Researcher: The site on the chemotaxis protein CheW is mostly strand, with valines lying among glutamates and arginines. How does a nanobody cover greasy side chains while accommodating both kinds of charge?

The target is: MTGSEQIVVFTLDDQRYGIPLEMVERVVRMVEITPLPGVAGFIRGVINVQGKILPVLDQRRRFGLSERPVELSDQLIIVKGAKRRLALMTDMACEVRECPEQIQTEAAEIISDLPFLAGVAKLSDGLILLQDPEALLSPAETEVIDELMEQEQP

The starting nanobody is: QVQLQESGGGLVQAGGSLTLSCAVSGLPLSRLNSGWFRQAPGKEREFVAAIEYIGGHKYYTDSVKGRFTISRDNAKNTVFLQMNSLKPEDTAVYYCAAVESDDWVYLFKPDKINYWGQGTQVTVSS

Structure prediction before any mutation:
């Protein structure tokens, strides 16, 4: 593995996470989330971004982290999923960092039993847990969300 | 329409300082997210620094944090890049960039940039 890749860094509590910049379409400020009945708990509902309806994924619930109320200071990262765009809840999306691919590969071997993480990057100021947005939903979860989003499409 | 004009580039010895300016015409800076890119010979254009028009939040690539400061003066419609503790690795053509989107992430994506300046050469000698 050679070269470096840019990642968008965000936080949940005191932990830093990264998503490849190429998969991030935009970062928006938290808005009121319209709840959807009958969805998995880690899907908080939907939002409207420039006329497009997007599902909102609660990453604390997805990762089994301590819950807290949604705050207006929170931010949403809009990512390209395998089939559809998703809005990911974060405490703050705060920077872009360079991340060598070689370090990513080595760290993945250490945390291979954490299926929602793609790896770990060691940077000069600490560790960043790398996410693969395409791995955040199972195929079954994707099917449920796709069906619900068909009903919500204008 | 919108035009970006850089100035302030030149030759400087390592450890020195330069201030780049980008005069903007055609739209007010209060409606533009703006920033700086640079391109070294044989390399792709890379992000350096950005400032949001909402809230004035500032962003920097890792290699310049603590050394470079982006700022703006809305009354003069001008964006600045103060470059201190310059290194030979900072040698590049520096480009002013702006987007009309309110999303700061667009300033990290060259294909999302609406307006580019002509570029100004910065050369840092060892």
């Amino acid at each position: 593995m050679t070269g470096s890749e840019q990642i968008v860094v965000f936080t949940l509590d005191d932990q830093r996470y990264g998503i490849p910049l190429e998969m991030v379409e935009r970062v928006v400020r938290m808005v009121e989330i319209t709840p959807l009945p009958g969805v998995a708990g880690f899907i908080r509902g939907v939002i409207n971004v420039q006329g497009k309806i997007l599902p909102v994924l609660d990453q604390r619930r997805r990762f089994g982290l301590s819950e807290r109320p949604v705050e207006l200071s929170d931010q949403l990262i809009i990512v390209k999923g395998a089939k559809r765009r998703l809005a990911l809840m974060t405490d703050m999306a705060c920077e872009v960092r360079e991340c060598p691919e070689q370090i990513q590969t080595e760290a993945a071997e250490i945390i291979s039993d954490l299926p929602f993480l793609a790896g770990v990057a060691k940077l000069s100021d600490g560790l960043i847990l790398l996410q693969d947005p395409e791995a955040l939903l199972s195929p079954a979860e994707t099917e449920v969300i796709d069906e619900l989003m068909e009903q919500e499409q204008p | 329409q919108v035009q970006l004009q850089e100035s302030g580039g030149g030759l400087v010895q390592a450890g020195g300082s330069l201030t780049l300016s980008c005069a903007v015409s055609g739209l007010p800076l209060s409606r533009l997210n703006s920033g700086w890119f640079r391109q070294a010979p044989g390399k792709e254009r890379e992000f350096v620094a950005a400032i949001e028009y909402i809230g004035g939040h500032k962003y920097y690539t890792d290699s310049v944090k603590g050394r470079f400061t982006i700022s703006r003066d809305n009354a003069k419609n001008t964006v600045f890049l103060q470059m201190n503790s310059l290194k030979p690795e900072d040698t590049a053509v520096y480009y002013c960039a702006a987007v009309e989107s309110d999303d700061w992430v667009y300033l990290f994506k060259p294909d999302k940039i609406n307006y580019w300046g002509q570029g100004t050469q910065v050369t840092v000698s060892s």

Modeller: Every structure and binding change here is computed, not measured. Numbering runs sequentially along each chain, without an antibody scheme. Each step mutates the template, the best binder so far.

Researcher: In the binder's CDR3 loop, Tyr106 rests against target Arg26 and hydrogen-bonds to it, while Leu107, like Glu52 in CDR2, has no steady contact. Are Glu52→Gly, Tyr106→Ser and Leu107→Pro likely to hurt?

Modeller: Yes, predicted binding weakens, and the variant cannot be placed reliably. Glycine loosens a backbone and proline restricts it, so loop shape may suffer.

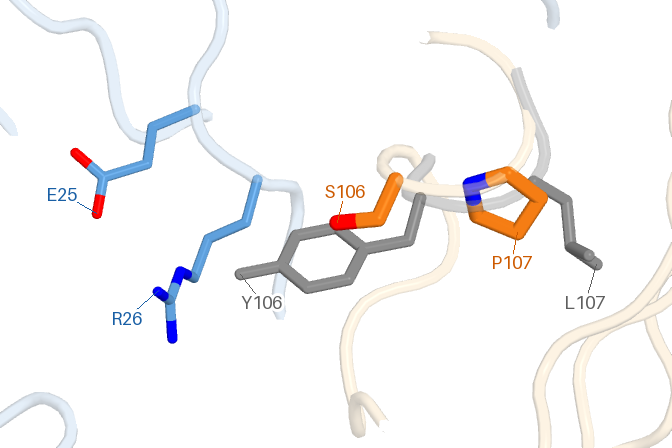
Tyr106→Ser and Leu107→Pro near target Glu25 and Arg26, with old side chains gray, new ones orange and target residues blue. The close-ups each come from a single predicted structure, whose polar contacts are dashed; a bond that most other predictions lack is treated as absent in the text.

Researcher: Also in CDR3, Ser101 grazes target Arg26, while Lys109 touches target Leu21 and hydrogen-bonds to the Val24 backbone. Does Ser101→Glu with Lys109→Asn gain or lose affinity?

Modeller: It loses predicted affinity, with no clear pose. Asparagine may be too short to reach that backbone, though neither mutation is isolated.

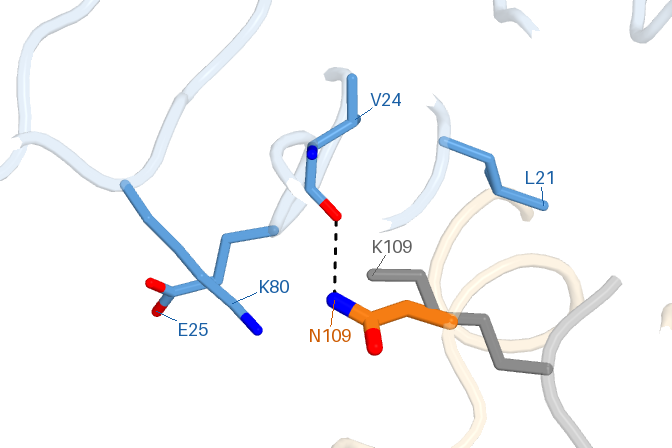
Lys109→Asn near target Leu21, Val24 and Glu25.

Researcher: Asp103 in CDR3 lies against target Arg26 and Val27, hydrogen-bonding to the latter's backbone. How would Asp103→Asn with Lys109→Asp fare?

Modeller: Worse than the template, by prediction, and its placement is uncertain. Removing a negative charge beside an arginine could cost, as could reversing the lysine's charge.

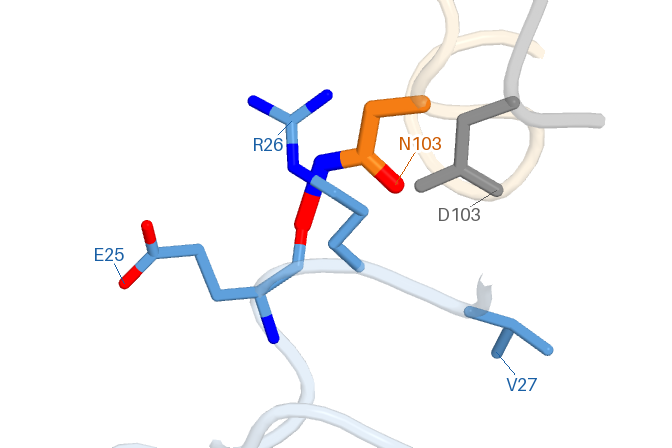
Asp103→Asn near target Glu25, Arg26 and Val27.

Researcher: At those same contact positions, is binding lost with Asp103→Glu, Tyr106→Gly and Lys109→Ile?

Modeller: Yes, modelled binding declines, without a dependable structure. All three old residues make hydrogen bonds, which the replacements may fail to keep.

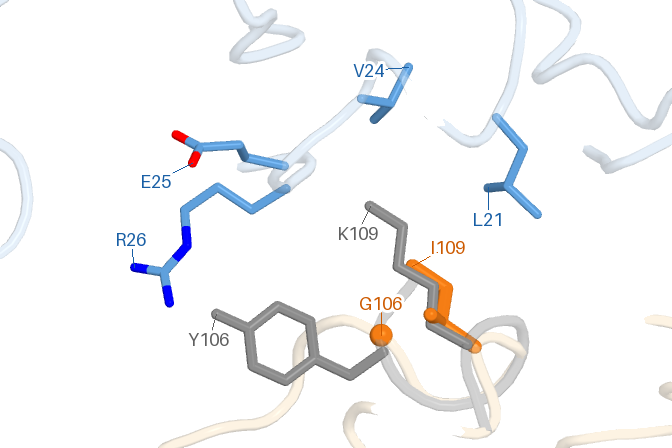
Lys109→Ile and Tyr106→Gly, overlaid on the template's pose, near target Leu21, Val24 and Arg26.

Researcher: Tyr59 in CDR2 sits against target Cys94. How does Tyr59→Met look alongside Ser101→Gly and Asp103→Glu, both near target Arg26?

Modeller: Poor: computed binding deteriorates and no convincing pose emerges. Glutamate keeps the charge but may place it badly. The starting design remains the template.

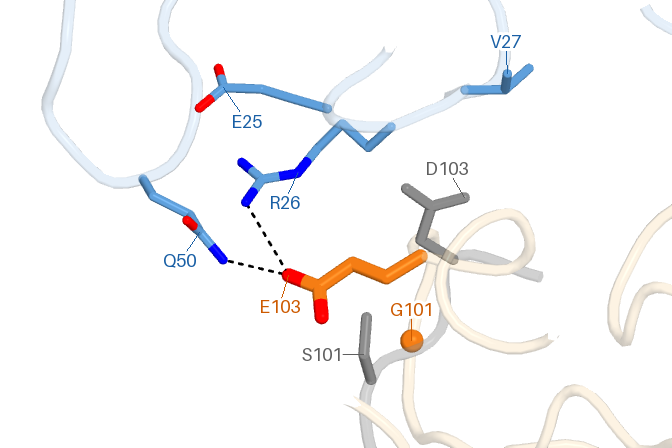
Asp103→Glu and Ser101→Gly near target Arg26 and Val27.

Researcher: Is Tyr106→Thr alone likely to hurt, given the tyrosine's hydrogen bond to target Arg26?

Modeller: No, it is predicted to help, and joins the template. Thr106 has no steady target contact, so contacts don't explain the gain. Its branched side chain might suit the loop. Serine and glycine here came with other mutations, which prevents a clean comparison.

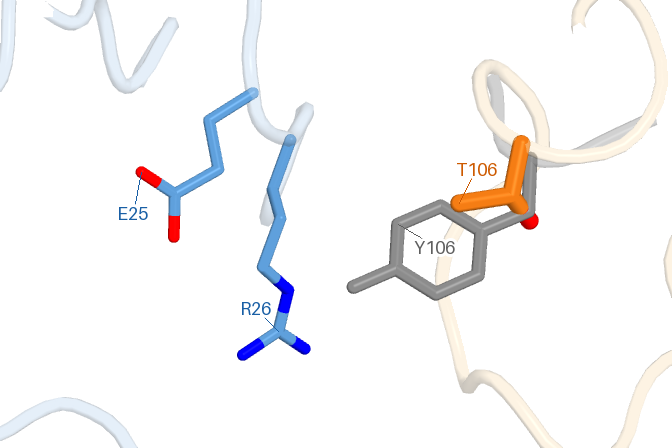
Tyr106→Thr near target Glu25 and Arg26.

Researcher: Asp102 in CDR3 only brushes target Arg26. Tell me whether Asp102→Leu gains or loses affinity.

Modeller: It loses a great deal of predicted affinity, and the pose becomes unreliable. So light a contact hardly explains that. The aspartate may attract the arginine from a distance or support the loop's shape.

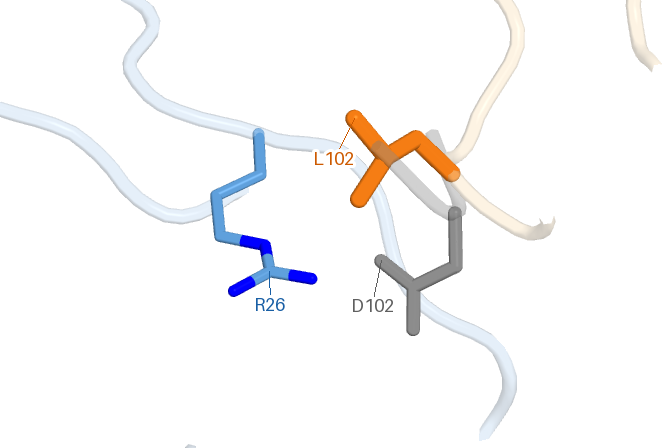
Asp102→Leu near target Arg26.

Researcher: Trp104 in CDR3 covers target Val27, Ala93, Glu95 and Val96. Were the binder to carry Trp104→Thr and Asp102→Gln, how would it fare?

Modeller: Far worse than the template in the prediction, with no trustworthy placement. Threonine probably cannot span the surface that tryptophan covers, but losing Asp102 may also contribute.

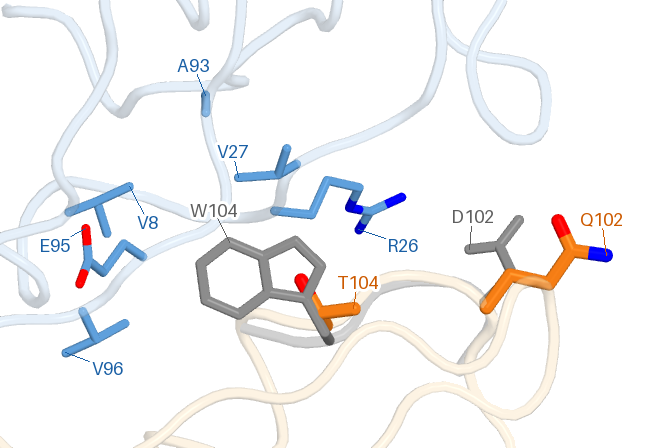
Trp104→Thr and Asp102→Gln near target Arg26, Val27, Ala93, Glu95 and Val96.

Researcher: Binder Tyr59 now just skims target Cys94, and Val99 in CDR3 has no lasting contact. Is binding lost with Tyr59→Trp and Val99→Thr?

Modeller: No, predicted binding improves, and both carry forward. Trp59 hydrogen-bonds to the Cys94 backbone, although binder Trp104 loses touch with target Ala93 and Glu95. Securing exposed backbone may help, but the credit cannot be divided between the mutations.

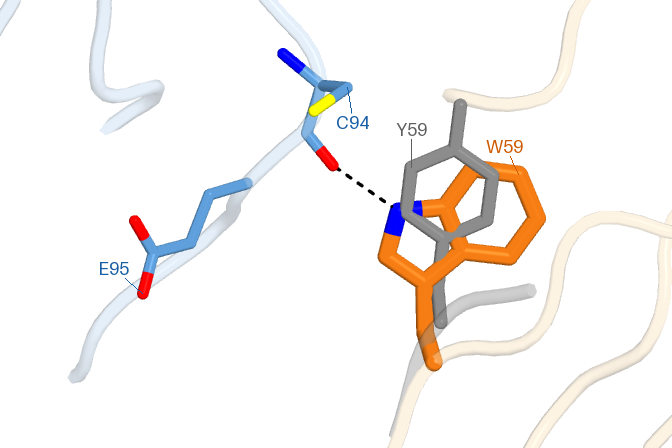
Tyr59→Trp near target Cys94 and Glu95.

Researcher: Val105 in CDR3 nestles against target Val24 and Val27. Binder Lys109 keeps its contacts, and Asp102 now has no steady one. How do Asp102→Leu, Val105→Tyr and Lys109→Arg look?

Modeller: Very poor: modelled binding drops sharply, leaving no credible pose. Tyrosine may crowd the valines, but Asp102→Leu, already damaging alone, could suffice.

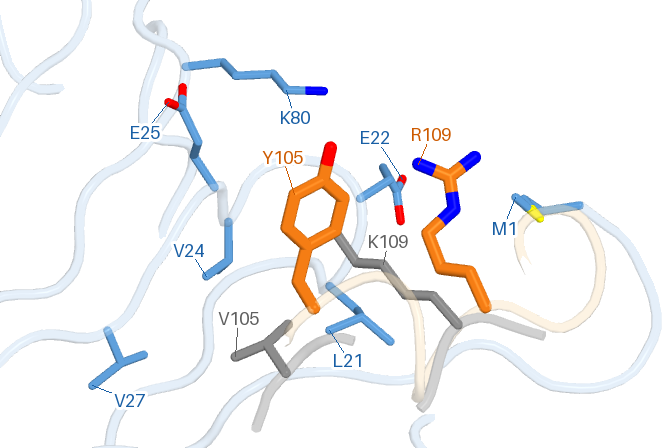
Val105→Tyr and Lys109→Arg near target Leu21, Val24 and Val27.

Researcher: Gly55 in CDR2, and Glu100 and Ile113 in CDR3, all lack steady target contacts. Are Gly55→Asp, Glu100→Phe and Ile113→Tyr likely to hurt?

Modeller: No, they are predicted to help greatly, and this becomes the template. None of the new residues engages the target steadily either. Elsewhere, framework Asp62 now meets target Glu98 and hydrogen-bonds to its backbone, framework Glu46 comes near that same negative charge, and binder Trp59 loses its hydrogen bond. The binder may be settling differently, but no single mutation can be credited.

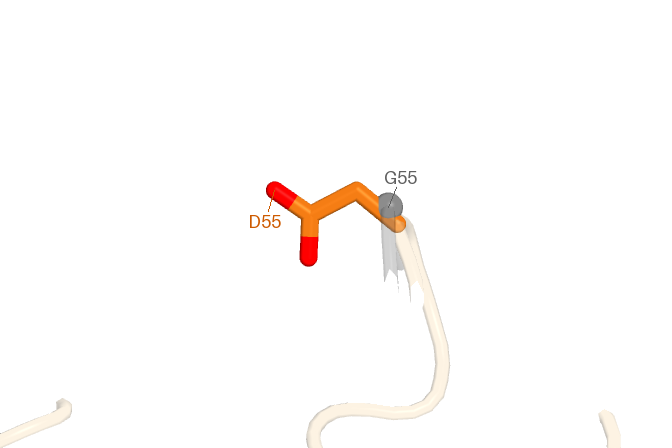
Gly55→Asp, with the old binder overlaid on the new pose and no target residue near enough to draw.

Researcher: Phe108 in CDR3 leans on target Val96, and binder Val105 still meets its two valines. Does Val105→Ile with Phe108→Asp gain or lose affinity?

Modeller: It loses heavily in predicted affinity, and its position is unresolved. Putting a carboxylate against a hydrophobic valine is a plausible cause, though isoleucine's extra bulk may matter.

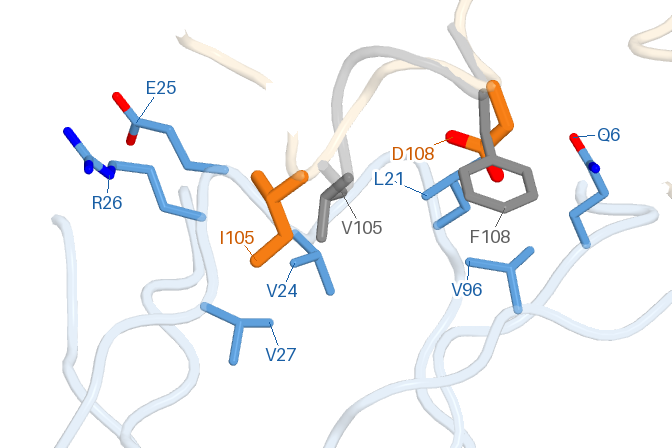
Val105→Ile and Phe108→Asp, overlaid on the template's pose, near target Val24, Val27 and Val96.

Researcher: Binder Asp103 now forms a salt bridge with target Arg26. How would Asp103→Arg with Val105→Ile fare?

Modeller: Far worse than the template, as computed, with no reliable arrangement. Arginine facing arginine probably turns attraction into repulsion, although Val105→Ile again clouds the attribution.

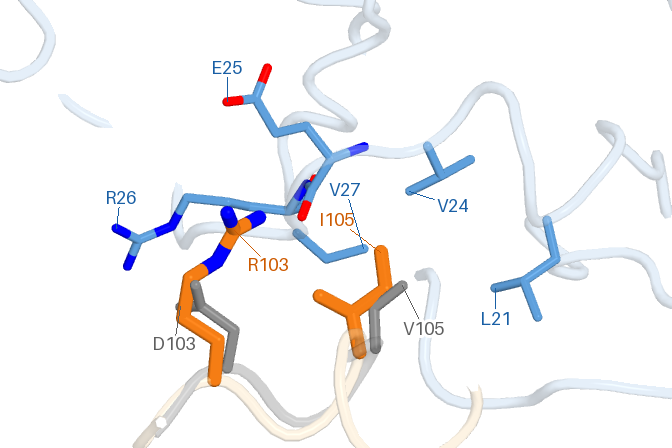
Val105→Ile and Asp103→Arg, overlaid on the template's pose, near target Val24, Arg26 and Val27.

Researcher: Binder Lys109 now hydrogen-bonds to the backbones of target Leu21 and Val24, while binder Phe108 stays on target Val96. Is binding lost with Phe108→Trp and Lys109→Trp?

Modeller: Yes, predicted binding declines steeply. Trp108 touches target Leu21 and Val96, and Trp109 touches target Leu21 and Glu22. Binder Asp103 even regains its bond to the target's Val27 backbone. But both of the lysine's hydrogen bonds vanish, suggesting that added bulk cannot replace them.

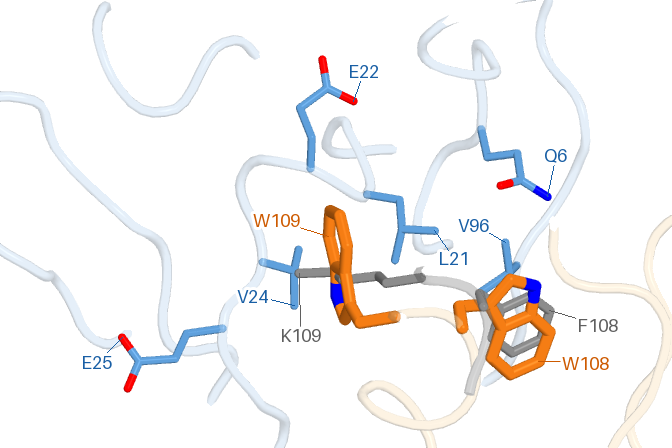
Phe108→Trp and Lys109→Trp near target Leu21, Glu22 and Val96.

Researcher: Against that same leucine and valine patch, how do Val105→Ile, Phe108→Gln and Lys109→Met look?

Modeller: Very poor: expected binding is far weaker, with no pose to trust. Glutamine puts a polar group where a ring was, and methionine lacks lysine's hydrogen-bonding amine, so either may contribute.

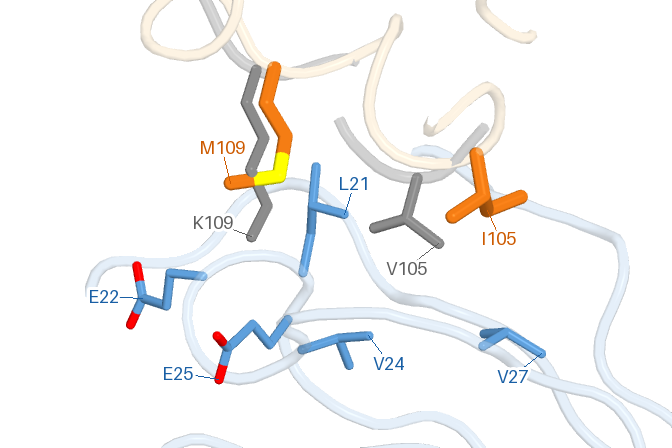
Val105→Ile and Lys109→Met, overlaid on the template's pose, near target Leu21, Val24 and Val27.

Researcher: Which design comes out best?

Modeller: The one carrying Gly55→Asp, Tyr59→Trp, Val99→Thr, Glu100→Phe, Tyr106→Thr and Ile113→Tyr. Its predicted binding is far better than the starting design's, with moderate confidence in the interface.

Its sequence is: QVQLQESGGGLVQAGGSLTLSCAVSGLPLSRLNSGWFRQAPGKEREFVAAIEYIDGHKWYTDSVKGRFTISRDNAKNTVFLQMNSLKPEDTAVYYCAATFSDDWVTLFKPDKYNYWGQGTQVTVSS

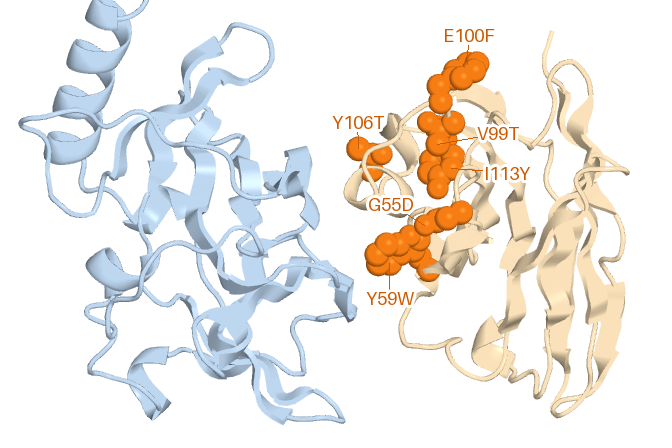
The final complex, with the target pale blue, the binder pale orange and side chains that differ from the start as orange spheres.

Researcher: What does this target want from a binder?

Modeller: The predictions favor a hydrophobic CDR3 center, with Trp104, Val105 and Phe108 covering target Val24, Val27 and Val96. Polar anchors flank it: a short acid at 103 pairs with target Arg26, and lysine at 109 bonds to the target backbone at Leu21 and Val24. Further along, an aromatic at 59 rests on target Cys94, while framework Thr61 and Asp62 engage target Glu98, with Asp62 also pairing with target Arg97.

They also favor threonine over tyrosine at binder position 106, and keeping Asp102 despite its scant contact. They argue against reversing the anchors' charges, making the center polar or enlarging its side chains, although that evidence comes from combined mutations. The predicted gains all come from leaving the center and anchors unmutated and changing the positions around them.